Student: The target is 4-hydroxybenzoyl-CoA thioesterase from Methylacidimicrobium.

Target sequence: MIDLPPEPRIRTRVKVFYFDTDAAGVVHNVAYLRLVEVGRSELAEKLGWSLAEMGKSGIVPVLARTEIDYRKPARLGEALLIESSLTRLERVRFVIETSIRKEDEYETLVYCRQTLVTIRISDGRPQAVPESWVRAYPHLRAVRNDSKTKSDS

Starting minibinder: GEVVDLEVRREGEYYIVKVSKNGEERTLTLTPEEFDSRFNRLLDEYGIAHMVIEKDRIYVRVER

Predicted starting complex, target first:
């Protein structure tokens, strides 16, 4: 039994390496997807969904959608702070939001939102998100009424 | 800023690319080599602003 953190969030520090950049030392757009994955993997482990747990249950998350905004570039040698958060729970889906900024700055360079589906490996069928997450983070359950024009966002 | 929107999906050996600029839309059928060449040239002048990746297609917005 794993104690879940009060906030389903993690901060991951990385340094921009040569292989993540083009010849001018600017981080490739594709490389940001790798950085997002690093943060998401660290978060999943913190939330009790390690590779070992996936192997035991036979249930894994599969990416269904990635949305990514490239606002400003990062360069070779910069230290980046990746903030990854579980922000939404549905019955068989969940959303991870990731922001990437330079360690000493407030400004978000890249923002990413990923939707994942919980899948049983044996037959590919959607399965419920982890019950422990639902219990720990009931405020993230996405019971939104689409007919309501909550246009305040 | 000038904006170009691309929707790319793969059909067999080809990429089907919808290009939208200034409200006008064109659809191209390209080999992978033709797509790589055209996209790289586009990126010489434009930067990727936004991308959505789905199971069977990718949406890309580039701006300059």
């Amino acid at each position: 039994m794993i104690d879940l953190p009060p906030e389903p969030r993690i901060r991951t520090r990385v340094k921009v390496f040569y292989f993540d950049t083009d010849a001018a030392g600017v981080v490739h757009n594709v490389a940001y997807l790798r950085l997002v994955e690093v943060g998401r993997s660290e978060l999943a482990e913190k939330l009790g969904w390690s590779l070992a747990e996936m192997g035991k249950s036979g249930i894994v998350p599969v990416l269904a959608r990635t949305e990514i905004d490239y606002r400003k570039p990062a360069r070779l040698g910069e230290a980046l702070l990746i903030e990854s958060s579980l922000t939404r729970l549905e019955r068989v889906r969940f959303v991870i939001e990731t922001s990437i900024r330079k360690e000493d700055e407030y400004e978000t360079l890249v923002y990413c939102r990923q939707t994942l589906v919980t899948i049983r490996i044996s037959d590919g069928r959607p399965q419920a998100v982890p019950e422990s997450w639902v219990r720990a983070y009931p405020h993230l359950r996405a019971v939104r009424n689409d007919s309501k024009t909550k246009s305040d966002s | 800023g000038e904006v170009v929107d691309l929707e790319v999906r793969r059909e067999g050996e080809y990429y089907i690319v919808k290009v939208s600029k200034n409200g006008e839309e064109r659809t191209l059928t390209l080999t992978p080599e033709e797509f790589d060449s055209r996209f790289n040239r586009l990126l010489d002048e434009y930067g990727i602003a936004h991308m959505v990746i789905e199971k069977d297609r990718i949406y890309v917005r580039v701006e300059r």

Tutor: All structures and binding outcomes here are predictions, with no measurements behind them.

Student: Val8 is in the binder's first strand, with no reliable starting pose to show its contacts. Would Val8Ala be expected to raise or lower binding?

Tutor: Raise it greatly, and the substitution is kept. Ala8 makes no lasting target contact, so any benefit is probably indirect.

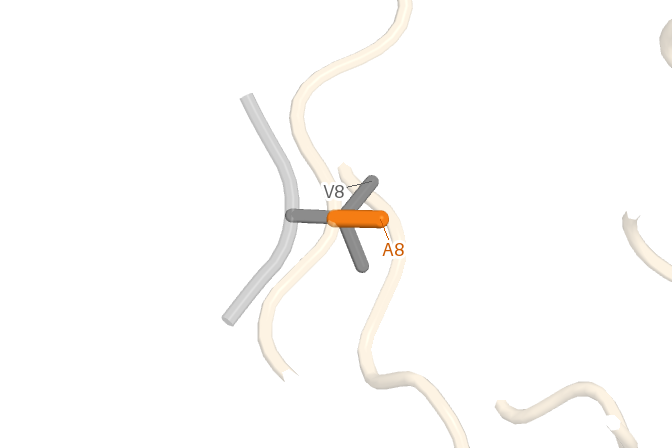
Val8Ala, with no target residue near enough to draw; close-ups show old side chains gray, new ones orange and target residues blue. In every panel, a dashed line is a polar contact in that particular model; the description keeps to bonds found in a majority of the models.

Student: Ala49, in the binder's fourth strand, rests against target Tyr70, their backbones hydrogen-bonded. Is Ala49Ser a predicted improvement or regression?

Tutor: A large regression. No credible pose remains, perhaps because a hydroxyl is poorly accommodated beside that ring.

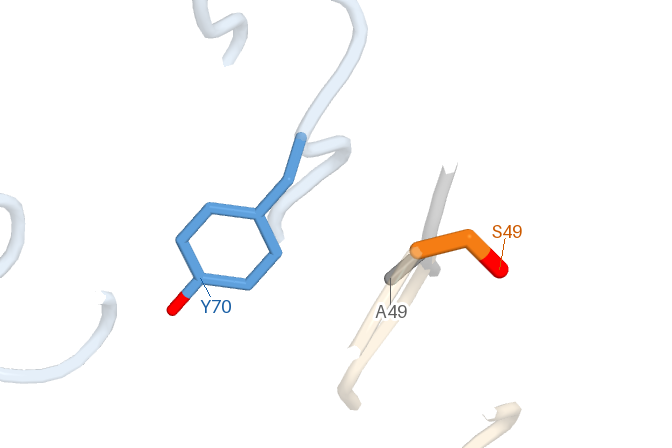
Ala49Ser with target Tyr70.

Student: Asn40, on the binder's helix, hydrogen-bonds to target Asn29, including its backbone. Would Asn40Leu leave binding unaffected?

Tutor: No, predicted binding drops. Leucine's side chain cannot hydrogen-bond, which likely explains it. The interface also rearranges, with binder Phe39 leaving Asn29 and Tyr70.

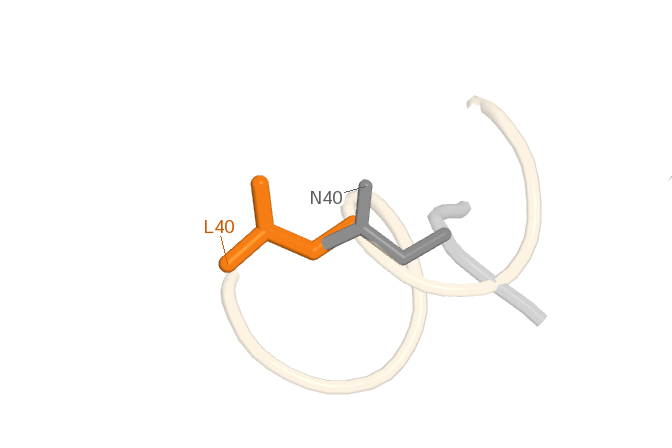
Asn40Leu, with the old binder laid onto the new pose and no target residue near enough to draw.

Student: Binder loop residue Ile48 grazes target Tyr70 and Arg71. Is Ile48Gln predicted to be better, worse or the same?

Tutor: Better, so it joins Val8Ala. Glutamine only grazes the same residues, leaving the gain unexplained by contacts.

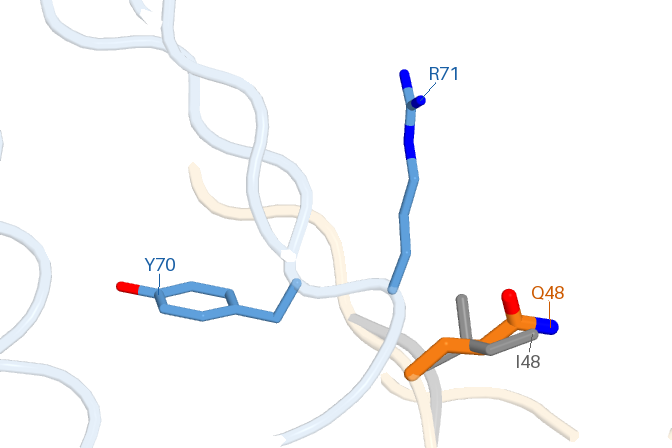
Ile48Gln with target Tyr70 and Arg71.

Student: Does Ala49Gln, at the binder's contact with Tyr70, make the modelled binder stickier?

Tutor: No, far less sticky. There is no dependable pose; the longer, polar side chain may not fit.

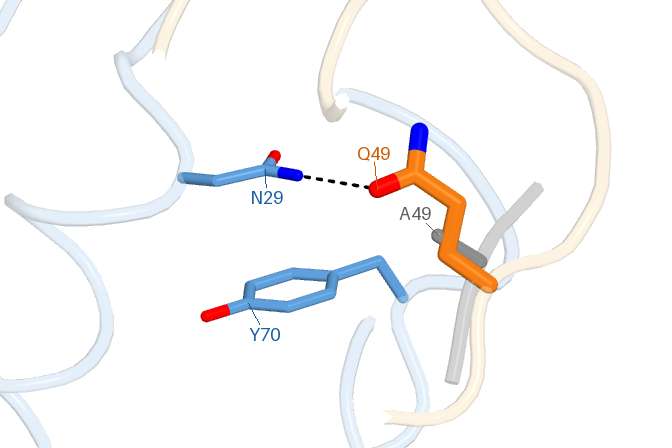
Ala49Gln with target Asn29 and Tyr70.

Student: Glu54, in the binder's fourth strand, lies against target Arg65 and forms a salt bridge. Would Glu54Ala raise or lower predicted binding?

Tutor: Lower it. Alanine merely brushes target Ala64 and Arg65, and losing the charge pairing is the likely cost.

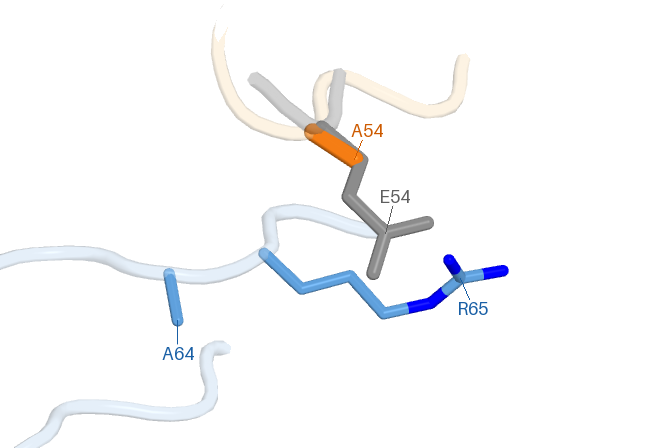
Glu54Ala with target Ala64 and Arg65.

Student: Ala49Val keeps the binder's contact with Tyr70 nonpolar. Is it a predicted improvement or regression?

Tutor: A large regression. The backbone bond survives, but the packing goes, and binder Asn40 loses target His28 and Asn29. Branching probably pushes the partners apart.

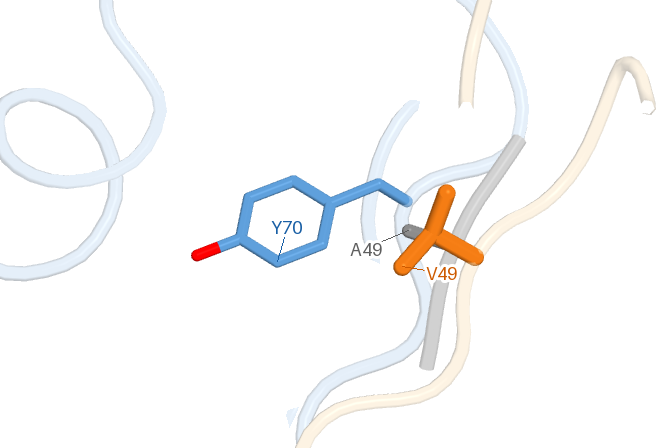
Ala49Val with target Tyr70.

Student: In the binder, Gly1 has no stable target contact, helix residue Asp36 skims Asn29 and Val30, and Asn40 touches His28 and bonds to Asn29. Would Gly1Ser/Asp36Asn/Asn40Asp leave binding unaffected?

Tutor: No, predicted binding rises, and all three are carried forward. Ser1 stays uninvolved. Asn36 hydrogen-bonds to Asn29 and meets Val30, while Asp40 keeps the old contacts and adds a hydrogen bond to His28. That richer network may explain the gain, though no substitution is isolated.

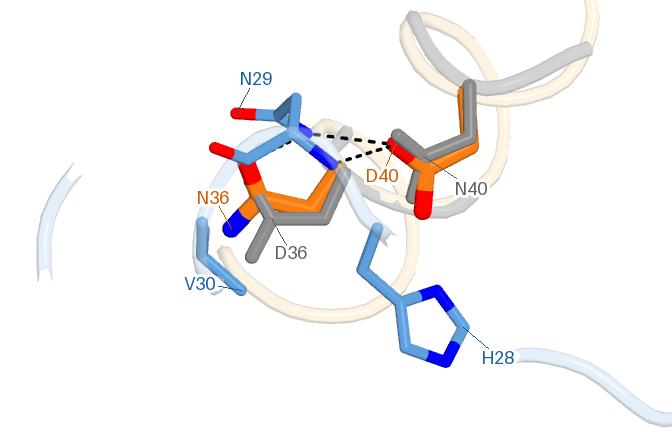
Asp36Asn/Asn40Asp with target His28, Asn29 and Val30.

Student: Val52, in the binder's fourth strand, sits against target Arg65 and Glu67. Is Val52Lys predicted to be better, worse or the same as the best design so far?

Tutor: Worse. Lysine touches Glu67 without a salt bridge and loses Arg65, whose like charge may repel it. Binder Asn36 also loses its bond to Asn29.

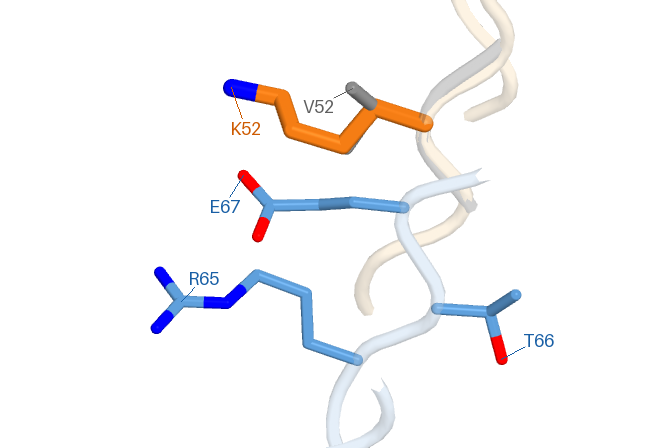
Val52Lys with target Arg65, Thr66 and Glu67.

Student: Binder Asp40 bonds to His28 and Asn29. Strand residue Met51 pairs backbones with target Ile68 and contacts Ile68 and Tyr70, while loop residue Lys55 brushes Ala64. Does Asp40Asn/Met51Leu/Lys55Phe make the modelled binder stickier?

Tutor: No, much less sticky. Leu51 and Phe55 preserve their predecessors' contacts, but Asn40 loses His28 and the Asn29 backbone. Binder Asp44 also nears the like-charged target Asp22. The thinner network may matter, but blame cannot be assigned.

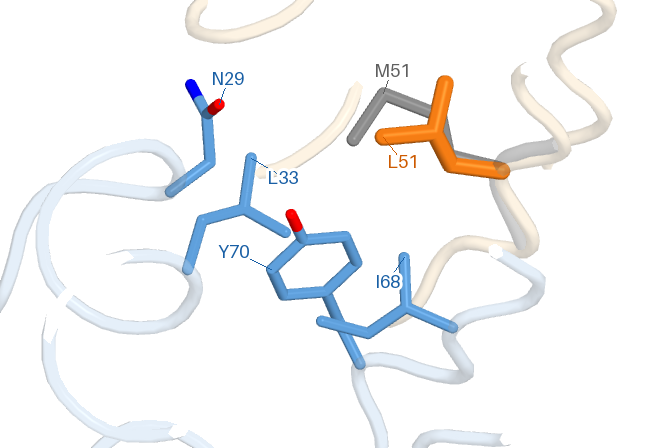
Met51Leu with target Asn29, Leu33, Ile68 and Tyr70.

Student: Would Ala49Glu, bringing a charge to the binder's contact with Tyr70, raise or lower predicted binding?

Tutor: Lower it sharply, leaving no convincing pose. Together with serine, glutamine and valine, this suggests a tight spot suited to something small and nonpolar.

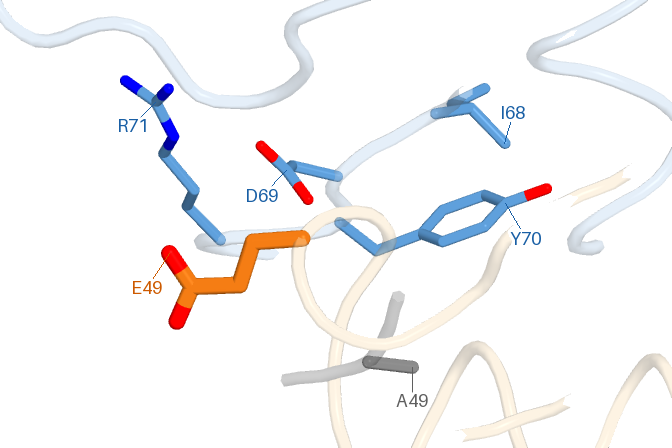
Ala49Glu laid onto the earlier design's pose, with target Ile68, Asp69, Tyr70 and Arg71.

Student: Binder helix residue Leu43 leans on Tyr70, Met51 contacts Ile68 and Tyr70, and strand residue Ile53 touches and pairs backbones with target Thr66. Is Leu43Val/Met51Leu/Ile53Tyr a predicted improvement or regression?

Tutor: A large regression. Leu51 and Tyr53 keep the strand contacts, and Tyr53 adds target Leu33. Val43, however, trades Tyr70 for Asn29, and Asn36 loses its hydrogen bond. Uncovering Tyr70 may hurt, though the effects are entangled.

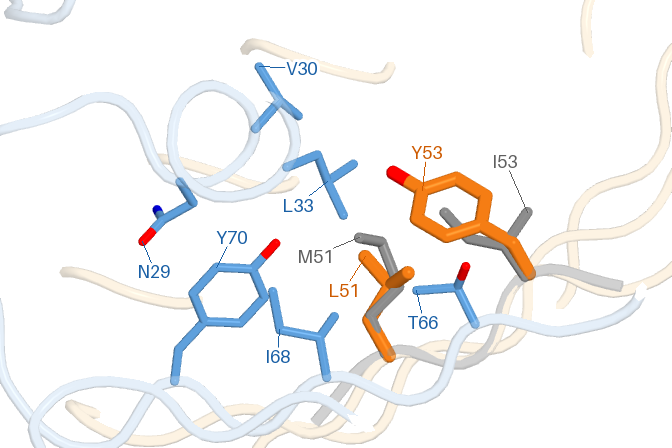
Met51Leu/Ile53Tyr with target Asn29, Val30, Leu33, Thr66, Ile68 and Tyr70.

Student: Would Leu43Pro, replacing that helix contact with Tyr70, leave binding unaffected?

Tutor: No, predicted binding drops steeply. Proline loses Tyr70 and hardly reaches Asn29, while Asn36 and Asp40 each lose hydrogen bonding to Asn29. It probably distorts the helix.

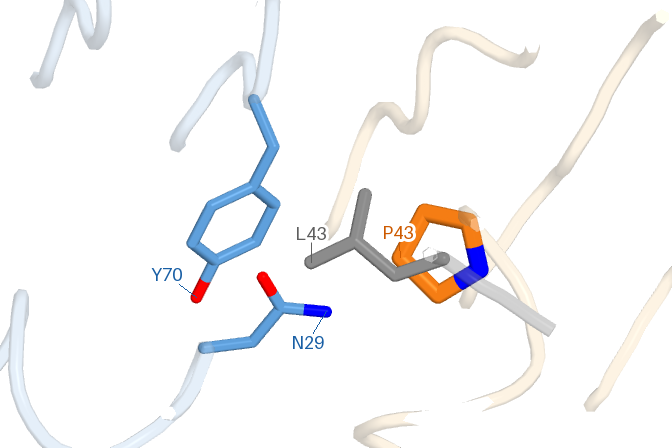
Leu43Pro with target Asn29 and Tyr70.

Student: Phe39, on the same binder helix, nestles against Asn29 and Tyr70. Is Phe39Tyr predicted to be better, worse or the same?

Tutor: Far worse. The ring keeps both neighbors, but Asn36 loses its bond and Asp44 approaches target Asp22. The added hydroxyl may nudge the helix out of place.

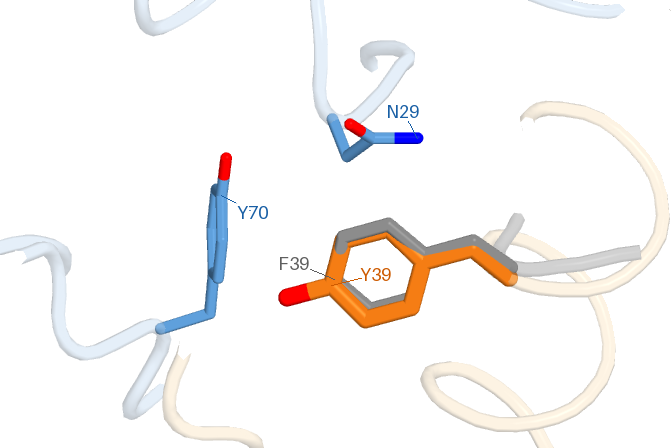
Phe39Tyr with target Asn29 and Tyr70.

Student: Does Leu43Ala, shortening the binder side chain that meets Tyr70, make the modelled binder stickier?

Tutor: No, less sticky. Alanine only skims Asn29, Asn36 loses its bond, and Asp40 no longer packs against His28. Alanine suits helices, so the likely problem is lost reach to Tyr70.

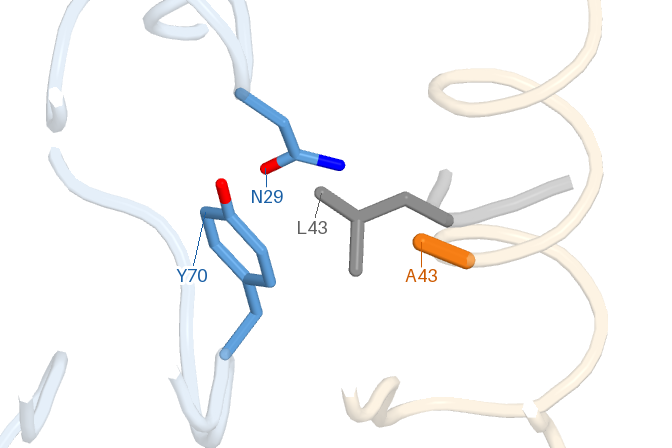
Leu43Ala with target Asn29 and Tyr70.

Student: Binder Asp40 bonds to His28 and Asn29, Leu43 meets Tyr70, and Glu54 pairs with Arg65. Would Asp40Gln/Leu43Met/Glu54Lys raise or lower predicted binding?

Tutor: Lower it greatly. Met43 touches Tyr70 and Asn29, but Gln40 loses His28, Asn36 loses its bond, and Lys54 puts a positive charge beside Arg65. Repulsion would fit the Glu54Ala result, although any of these could contribute.

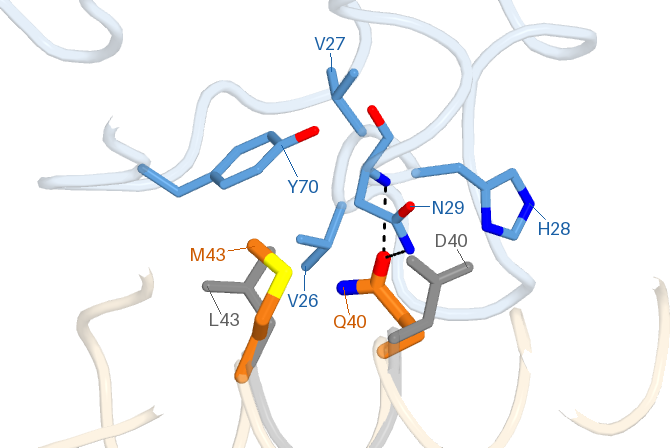
Asp40Gln/Leu43Met with target Val26, Val27, His28, Asn29 and Tyr70.

Student: Binder helix residue Asp44 has no persistent target contact in the best design so far. Is Asp44Gln a predicted improvement or regression?

Tutor: Neither; it performs about on par and is not kept. Glutamine hydrogen-bonds to target Asp22 and touches Val26, yet these new contacts bring no clear gain.

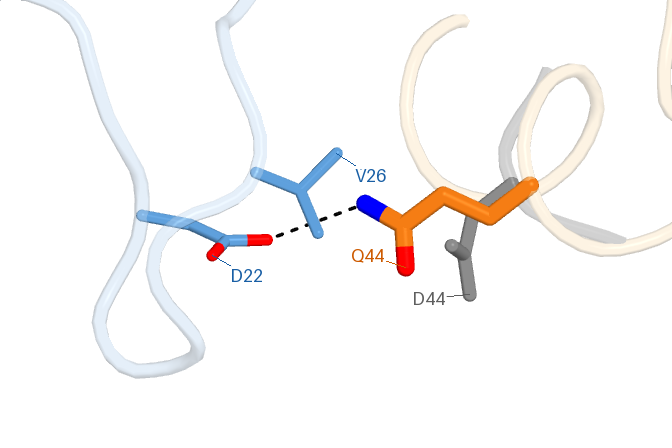
Asp44Gln with target Asp22 and Val26.

Student: Which design comes out best overall?

Tutor: The one carrying Gly1Ser/Val8Ala/Asp36Asn/Asn40Asp/Ile48Gln. It is predicted to bind far better than the start, with a confidently modelled interface.

Final sequence: SEVVDLEARREGEYYIVKVSKNGEERTLTLTPEEFNSRFDRLLDEYGQAHMVIEKDRIYVRVER

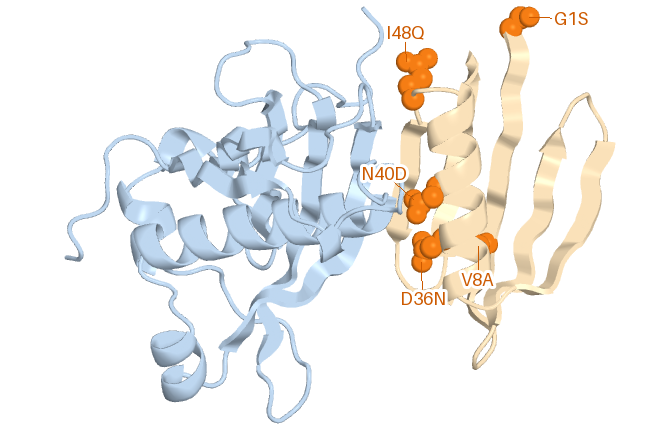
The final complex, target pale blue and binder pale orange, with side chains that differ from the start as orange spheres.

Student: What does this target want from a binder?

Tutor: The predictions favor a paired strand backed by a helix. Binder Ala49, Met51 and Ile53 make backbone hydrogen bonds with target Tyr70, Ile68 and Thr66. Between them, binder His50 bonds to Asp69, and Val52 rests on Arg65 and Glu67. An acidic side chain at binder position 54 suits Arg65.

Target Tyr70 favors closely fitted nonpolar neighbors: tiny Ala49 alongside Phe39, Leu43 and Met51. Target His28 and Asn29 favor short hydrogen-bonding partners, supplied together by binder Asn36 and Asp40. Ala8 and Gln48 are also favored, for reasons the contacts do not reveal.

The predictions argue against anything larger or polar at binder position 49, a hydroxyl on Phe39, leucine at 40, alanine or proline at 43, and lysine near target Arg65.